Engineer: The target is the ribosomal silencing factor RsfS: MLASFCAKITEEKLAHEVLILNLTEIEVSPSDYFVICSCDSDVQIAAVVDEIMFECRESDIKKPRVEGLKGGTWVILDFFDVVVHVMHKKARDFYKLEKLWGDAVFSKLSKSGRTITIKNDELKSLLM

The starting nanobody is: EVQLVESGGGLVQAGGSLRLSCVASGITLSKLLMAWYRQPPGNERDWVATIYIVLTRYADSVKGRFTVSRDNAKNTLYLQMNSLEPEDTATYYCWDRDNKIWGQGTLVTVSS

Where do they meet?

Analyst: The binder's CDR2 lies against target strands carrying F34, W74, I76, D78, V83 and H85. CDR1 and CDR3 reach the target's L100 and W101, while the framework meets its loop residue V28. Numbering is sequential along each chain, with no antibody scheme. All structures and outcomes here are computed, not measured.

Engineer: What does L55G do in CDR2?

Analyst: The leucine rests against target D78 and V83. The mutant scores far below the start and has no reliable pose. Glycine probably leaves a gap and loosens the loop.

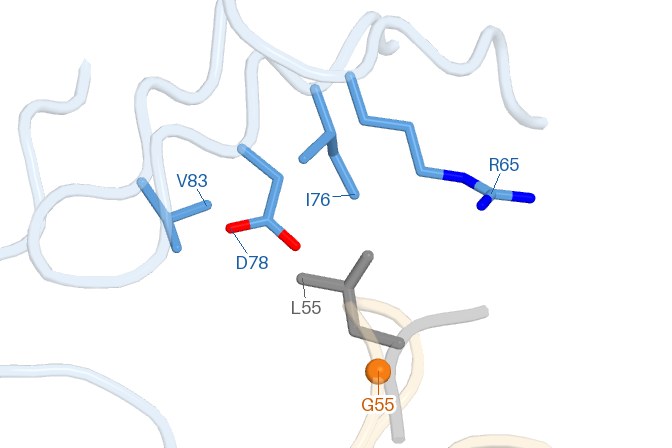
L55G near target I76, D78 and V83, with the old side chain gray, the new orange and target residues blue. Throughout, dashed lines are the polar contacts of just the one model drawn; the text follows the consensus of the predictions, so the two can differ.

Engineer: And R57F, in the same loop?

Analyst: The arginine forms a salt bridge with target D78 and hydrogen bonds to the backbone of P30 and F80. Computed binding goes down sharply, and the placement becomes uncertain. Phenylalanine can make neither polar interaction, which may explain it.

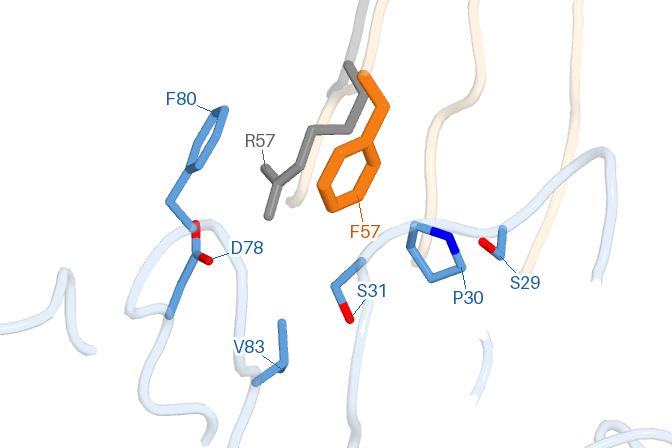
R57F beside target P30, D78 and F80.

Engineer: What about L55Q?

Analyst: This puts an amide where leucine meets target D78 and V83. It is a large predicted loss, with no dependable pose. Glutamine is probably too polar to settle against the valine.

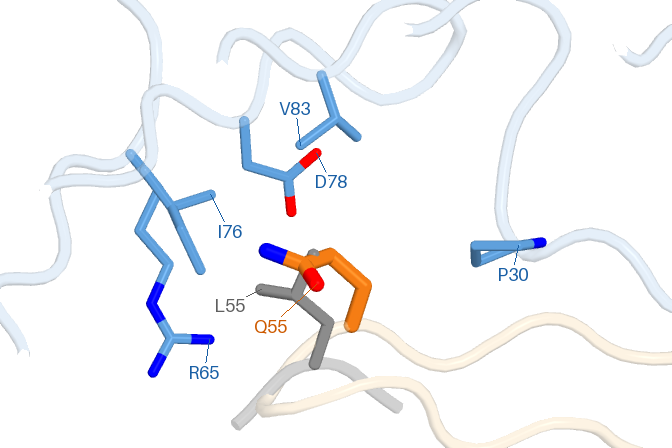
L55Q with target I76, D78 and V83.

Engineer: Suppose L55M comes with R57E?

Analyst: Both old residues touch target D78, the arginine through its charge. The mutant is expected to be a much weaker binder, and its contacts are unresolved. Glutamate may repel D78, but methionine's share cannot be separated.

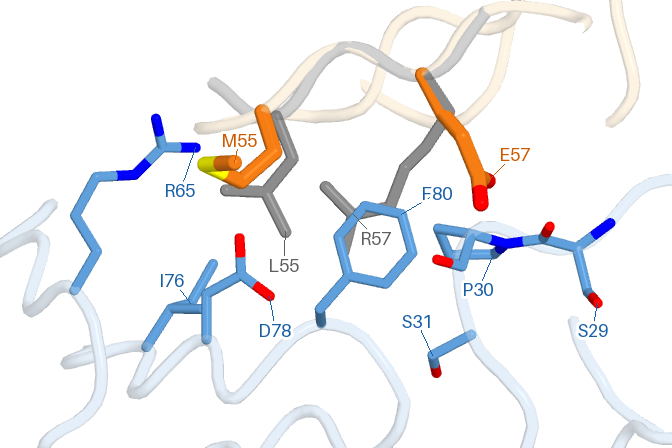
L55M and R57E laid onto the earlier pose, near target P30, D78 and F80.

Engineer: How does I53P fare with D98T?

Analyst: I53 in CDR2 lies against target W74 and I76, while D98 in CDR3 grazes L100. The pair scores below the start. The pose shifts: P53 meets target W74 and Y95, T98 meets L100, and binder Y52 loses target P30 and F34. Proline may reshape CDR2, though either mutation could be responsible.

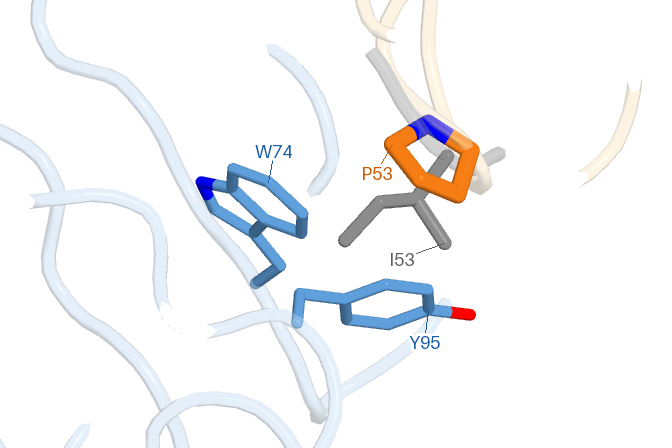
I53P near target W74 and Y95, with the old binder laid onto the new pose.

Engineer: And I53V alone?

Analyst: This trims one carbon from the side chain facing target W74 and I76. Computed binding goes up, making this the best design so far, and V53 is carried forward. Valine keeps both contacts and adds target L69, although binder Y52 loses a hydrogen bond to target H85. The smaller branched residue may seat more easily.

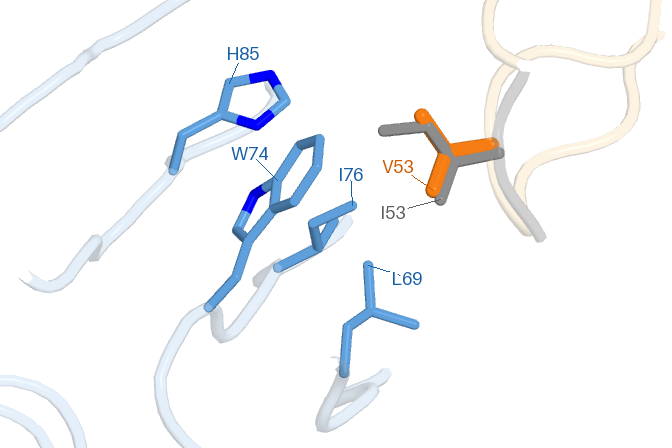
I53V among target L69, W74 and I76.

Engineer: What happens with Y52G?

Analyst: This CDR2 tyrosine touches target P30, F34, H85 and W101. Removing its side chain brings a large predicted loss, and no convincing pose remains. The ring probably anchors the loop in that largely aromatic patch.

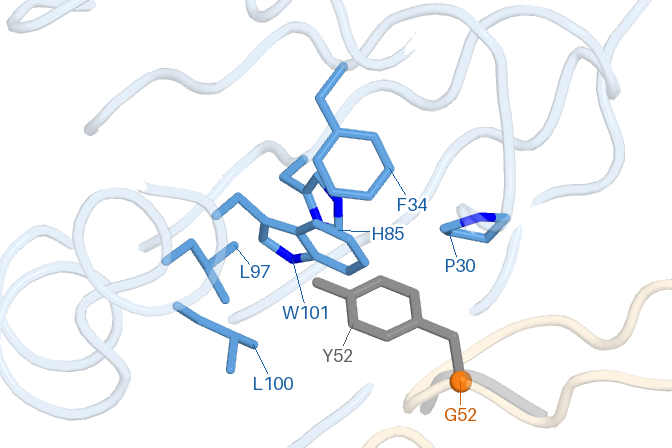
Y52G laid onto the earlier pose, with target P30, F34, H85 and W101.

Engineer: And Y52L?

Analyst: Leucine offers the same patch a nonaromatic hydrophobic group. The mutant scores far below the best design so far and cannot be placed reliably. Hydrophobicity alone seems insufficient without tyrosine's flat shape, reach or hydroxyl.

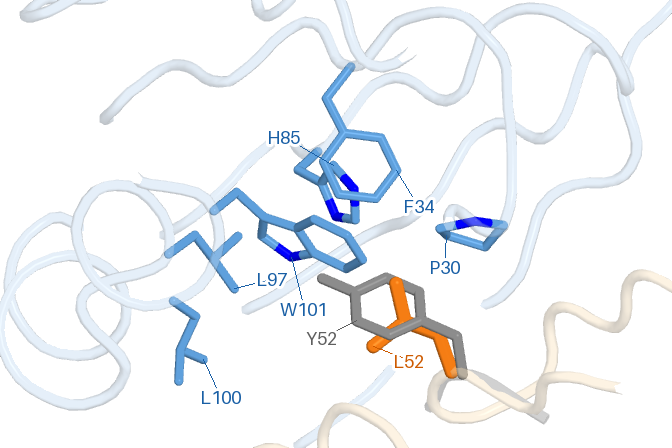
Y52L facing target P30, F34, H85 and W101.

Engineer: What about L55M with R57Y?

Analyst: Here L55 touches target I76, D78 and V83, and R57 bonds to D78 and the nearby backbone. Computed binding falls steeply, leaving the pose uncertain. Losing the salt bridge is a plausible cause, consistent with the other R57 mutants, although methionine is again not isolated.

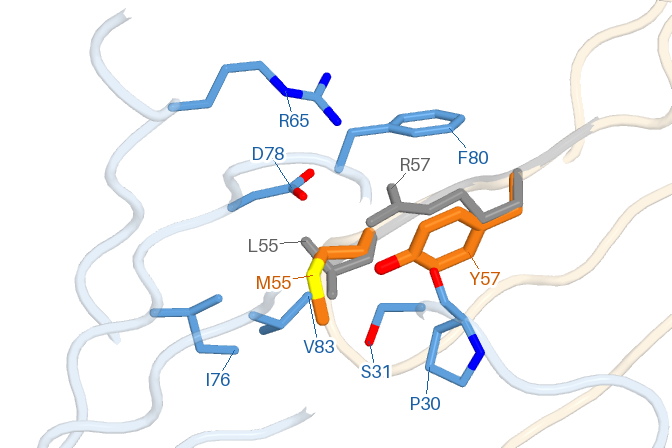
L55M and R57Y laid onto the earlier pose, near target D78, F80 and V83.

Engineer: How about K31P with L55I?

Analyst: K31 in CDR1 has no lasting contact, while L55 meets target I76, D78 and V83. This is a predicted gain, and both mutations are kept. P31 reaches target Y95 and I55 retains leucine's partners, though binder Y37, W47 and T50 lose their packing against target V28. Proline may steady CDR1, or isoleucine may fit better; neither can take sole credit.

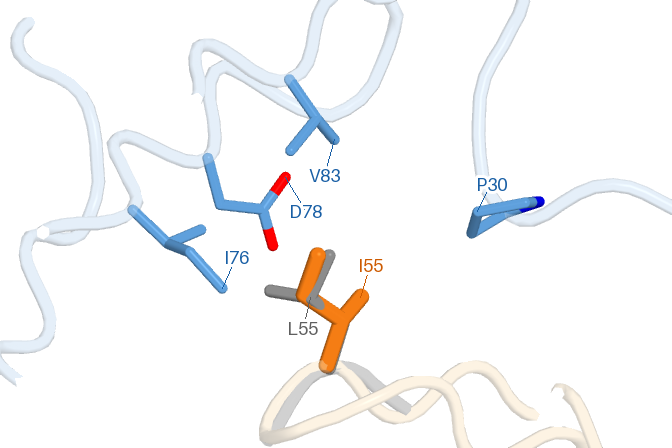
L55I beside target I76, D78 and V83.

Engineer: What do T50R and Y52K do together?

Analyst: T50 in CDR2 only brushes target V28. Y52 fills its usual patch, here with a hydrogen bond to target W101. The mutant is expected to be a far weaker binder, with no trustworthy pose. Putting two positive charges on a mostly nonpolar surface is probably costly, as is losing the ring.

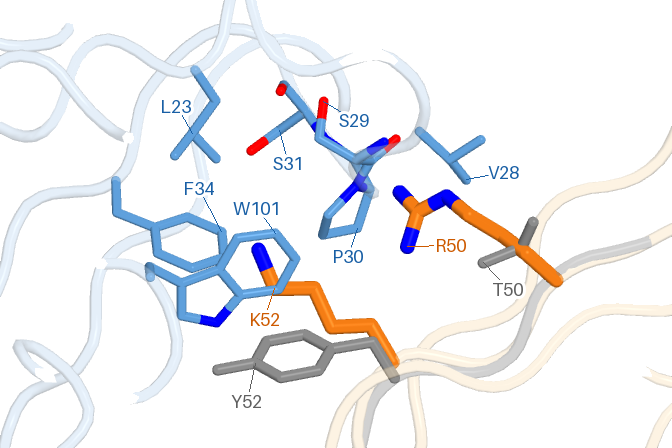
T50R and Y52K laid onto the earlier pose, near target V28, P30, F34 and W101.

Engineer: And M34N in CDR1?

Analyst: The binder's methionine makes no consistent contact with the target. Computed binding goes down. Asparagine makes none either, so contacts do not explain this; the nanobody's internal packing may suffer.

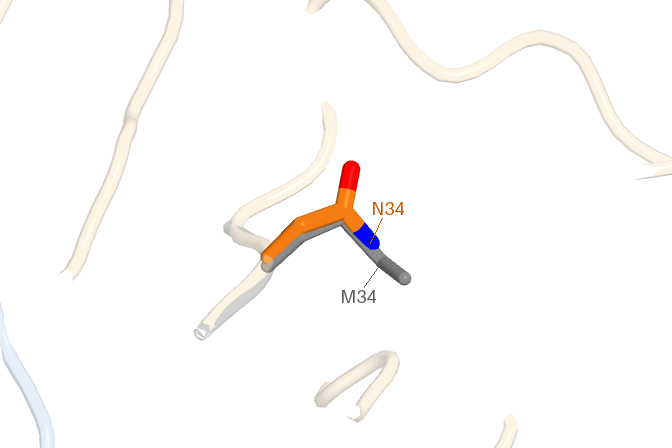
M34N, with no target residue close enough to draw.

Engineer: What about Y52I with R57S?

Analyst: These replace the ring against target F34 and W101 and the charge paired with D78. The predicted loss is large, and the binder has no settled position. Both shorter side chains probably give up useful interactions, in unknown proportions.

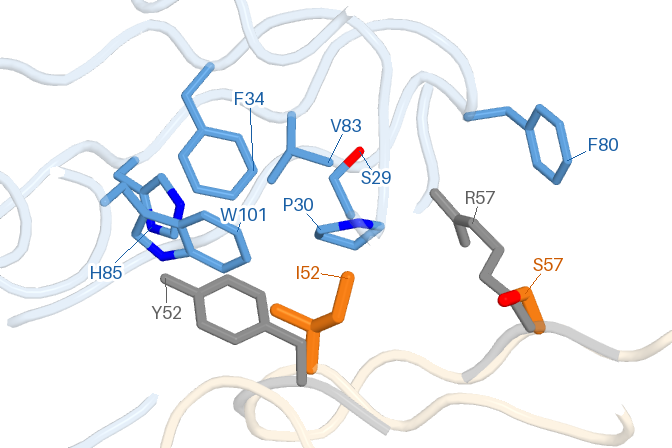
Y52I and R57S laid onto the earlier pose, with target P30, F34, F80 and W101.

Engineer: How does L33A fare?

Analyst: This CDR1 leucine touches target S29, P30 and W101. The mutant scores about level with the best design so far, so leucine stays. A33 meets target L100, binder L32 picks up W74 and Y95 as P31 lets go of Y95, and Y52 regains its bond to H85. These adjustments may offset the smaller side chain.

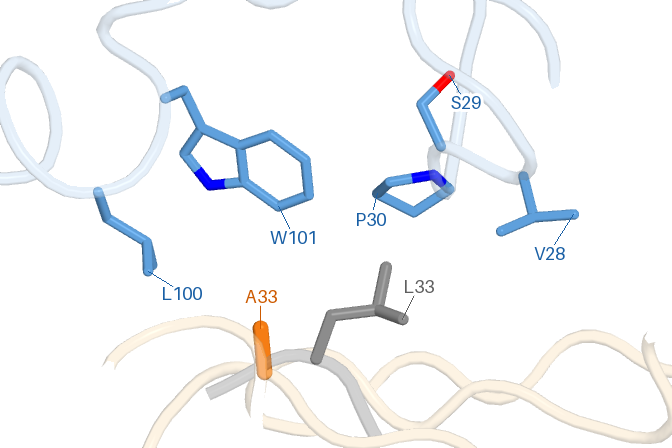
L33A near target S29, P30, L100 and W101.

Engineer: And R97H in CDR3?

Analyst: The arginine lies against target W101 and hydrogen bonds to the backbone of L100. The mutant is expected to be a stronger binder and becomes the best design so far. Histidine keeps that bond and contacts target V28 and L100. Binder L32 and L33 gain contacts, while P31 and W95 lose theirs with target Y95 and V28. A compact, mostly neutral ring may suit this nonpolar area better.

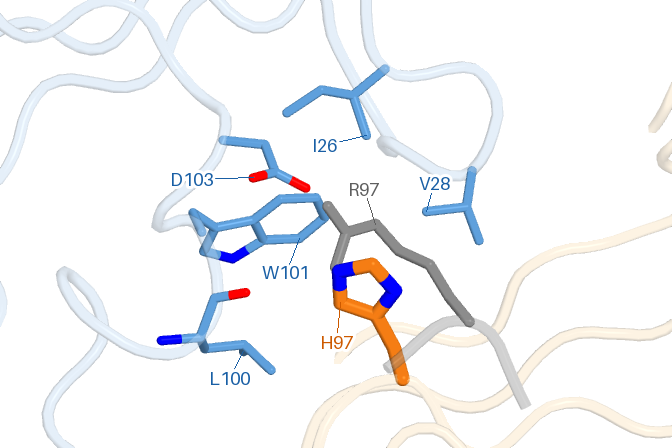
R97H with target V28, L100 and W101.

Engineer: What does V53W do?

Analyst: Valine sits against target W74 and I76. With tryptophan, computed binding drops a long way. It keeps those partners and adds target L69 and K70, but binder L32 loses target Y95, and Y52 loses its bond to H85. The bulk may push its neighbours out of position despite the added contacts.

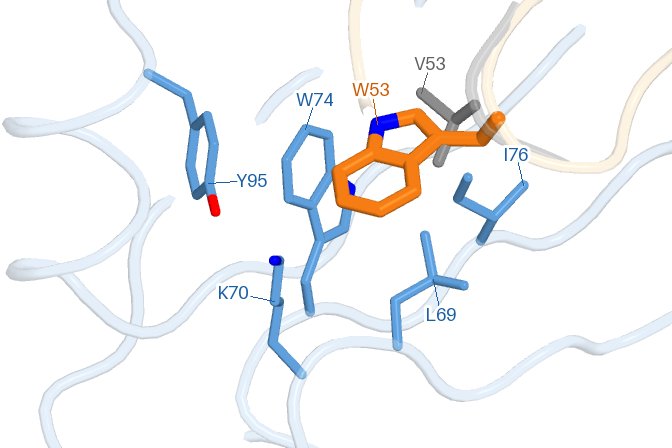
V53W among target L69, K70, W74 and I76.

Engineer: And L32R with A35K, in CDR1?

Analyst: L32 nestles against target W74, Y95 and L100, while A35 hardly reaches V28. The pair scores far below the best design so far. R32 only skims L100, while K35 contacts V28 and hydrogen bonds to the backbone of target E27. That bond probably cannot repay the lost hydrophobic packing, though either charge could contribute.

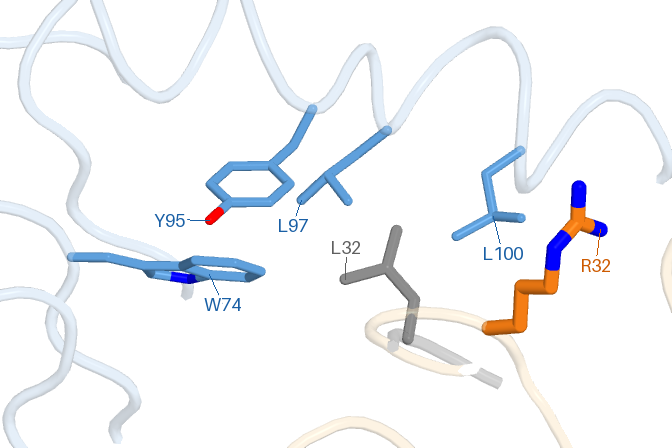
L32R near target W74, Y95, L97 and L100.

Engineer: Which design comes out best overall?

Analyst: The one carrying K31P, I53V, L55I and R97H, which scores far above the start and has a confidently predicted interface: EVQLVESGGGLVQAGGSLRLSCVASGITLSPLLMAWYRQPPGNERDWVATIYVVITRYADSVKGRFTVSRDNAKNTLYLQMNSLEPEDTATYYCWDHDNKIWGQGTLVTVSS

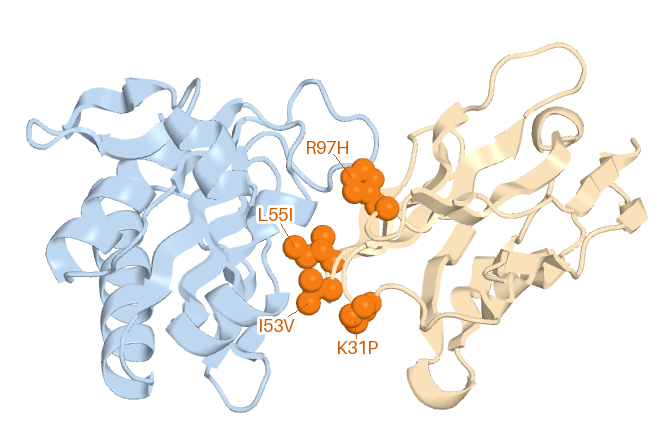
The final complex, with the target pale blue, the binder pale orange and side chains that differ from the start as orange spheres.

Engineer: So what does this target want from a binder?

Analyst: The predictions favor an interface built around CDR2. Binder Y52 supplies a ring for target P30, F34, H85 and W101, and R57 supplies a positive charge for D78 and hydrogen bonds for the backbone of P30 and F80. Between them, branched hydrophobic residues suit the strands: valine at binder position 53, and isoleucine or leucine at 55.

Around that core, they favor binder L32 against target W74, Y95 and L100, and H97 against V28 and L100. Binder position 33 tolerates alanine, while M34 is better kept than changed to asparagine. They argue against replacing Y52 or R57, against glycine or glutamine at 55, and against tryptophan at 53. Proline at 53 and positive charges at 32, 35 or 50 also look unfavorable, though that evidence comes only from paired mutations.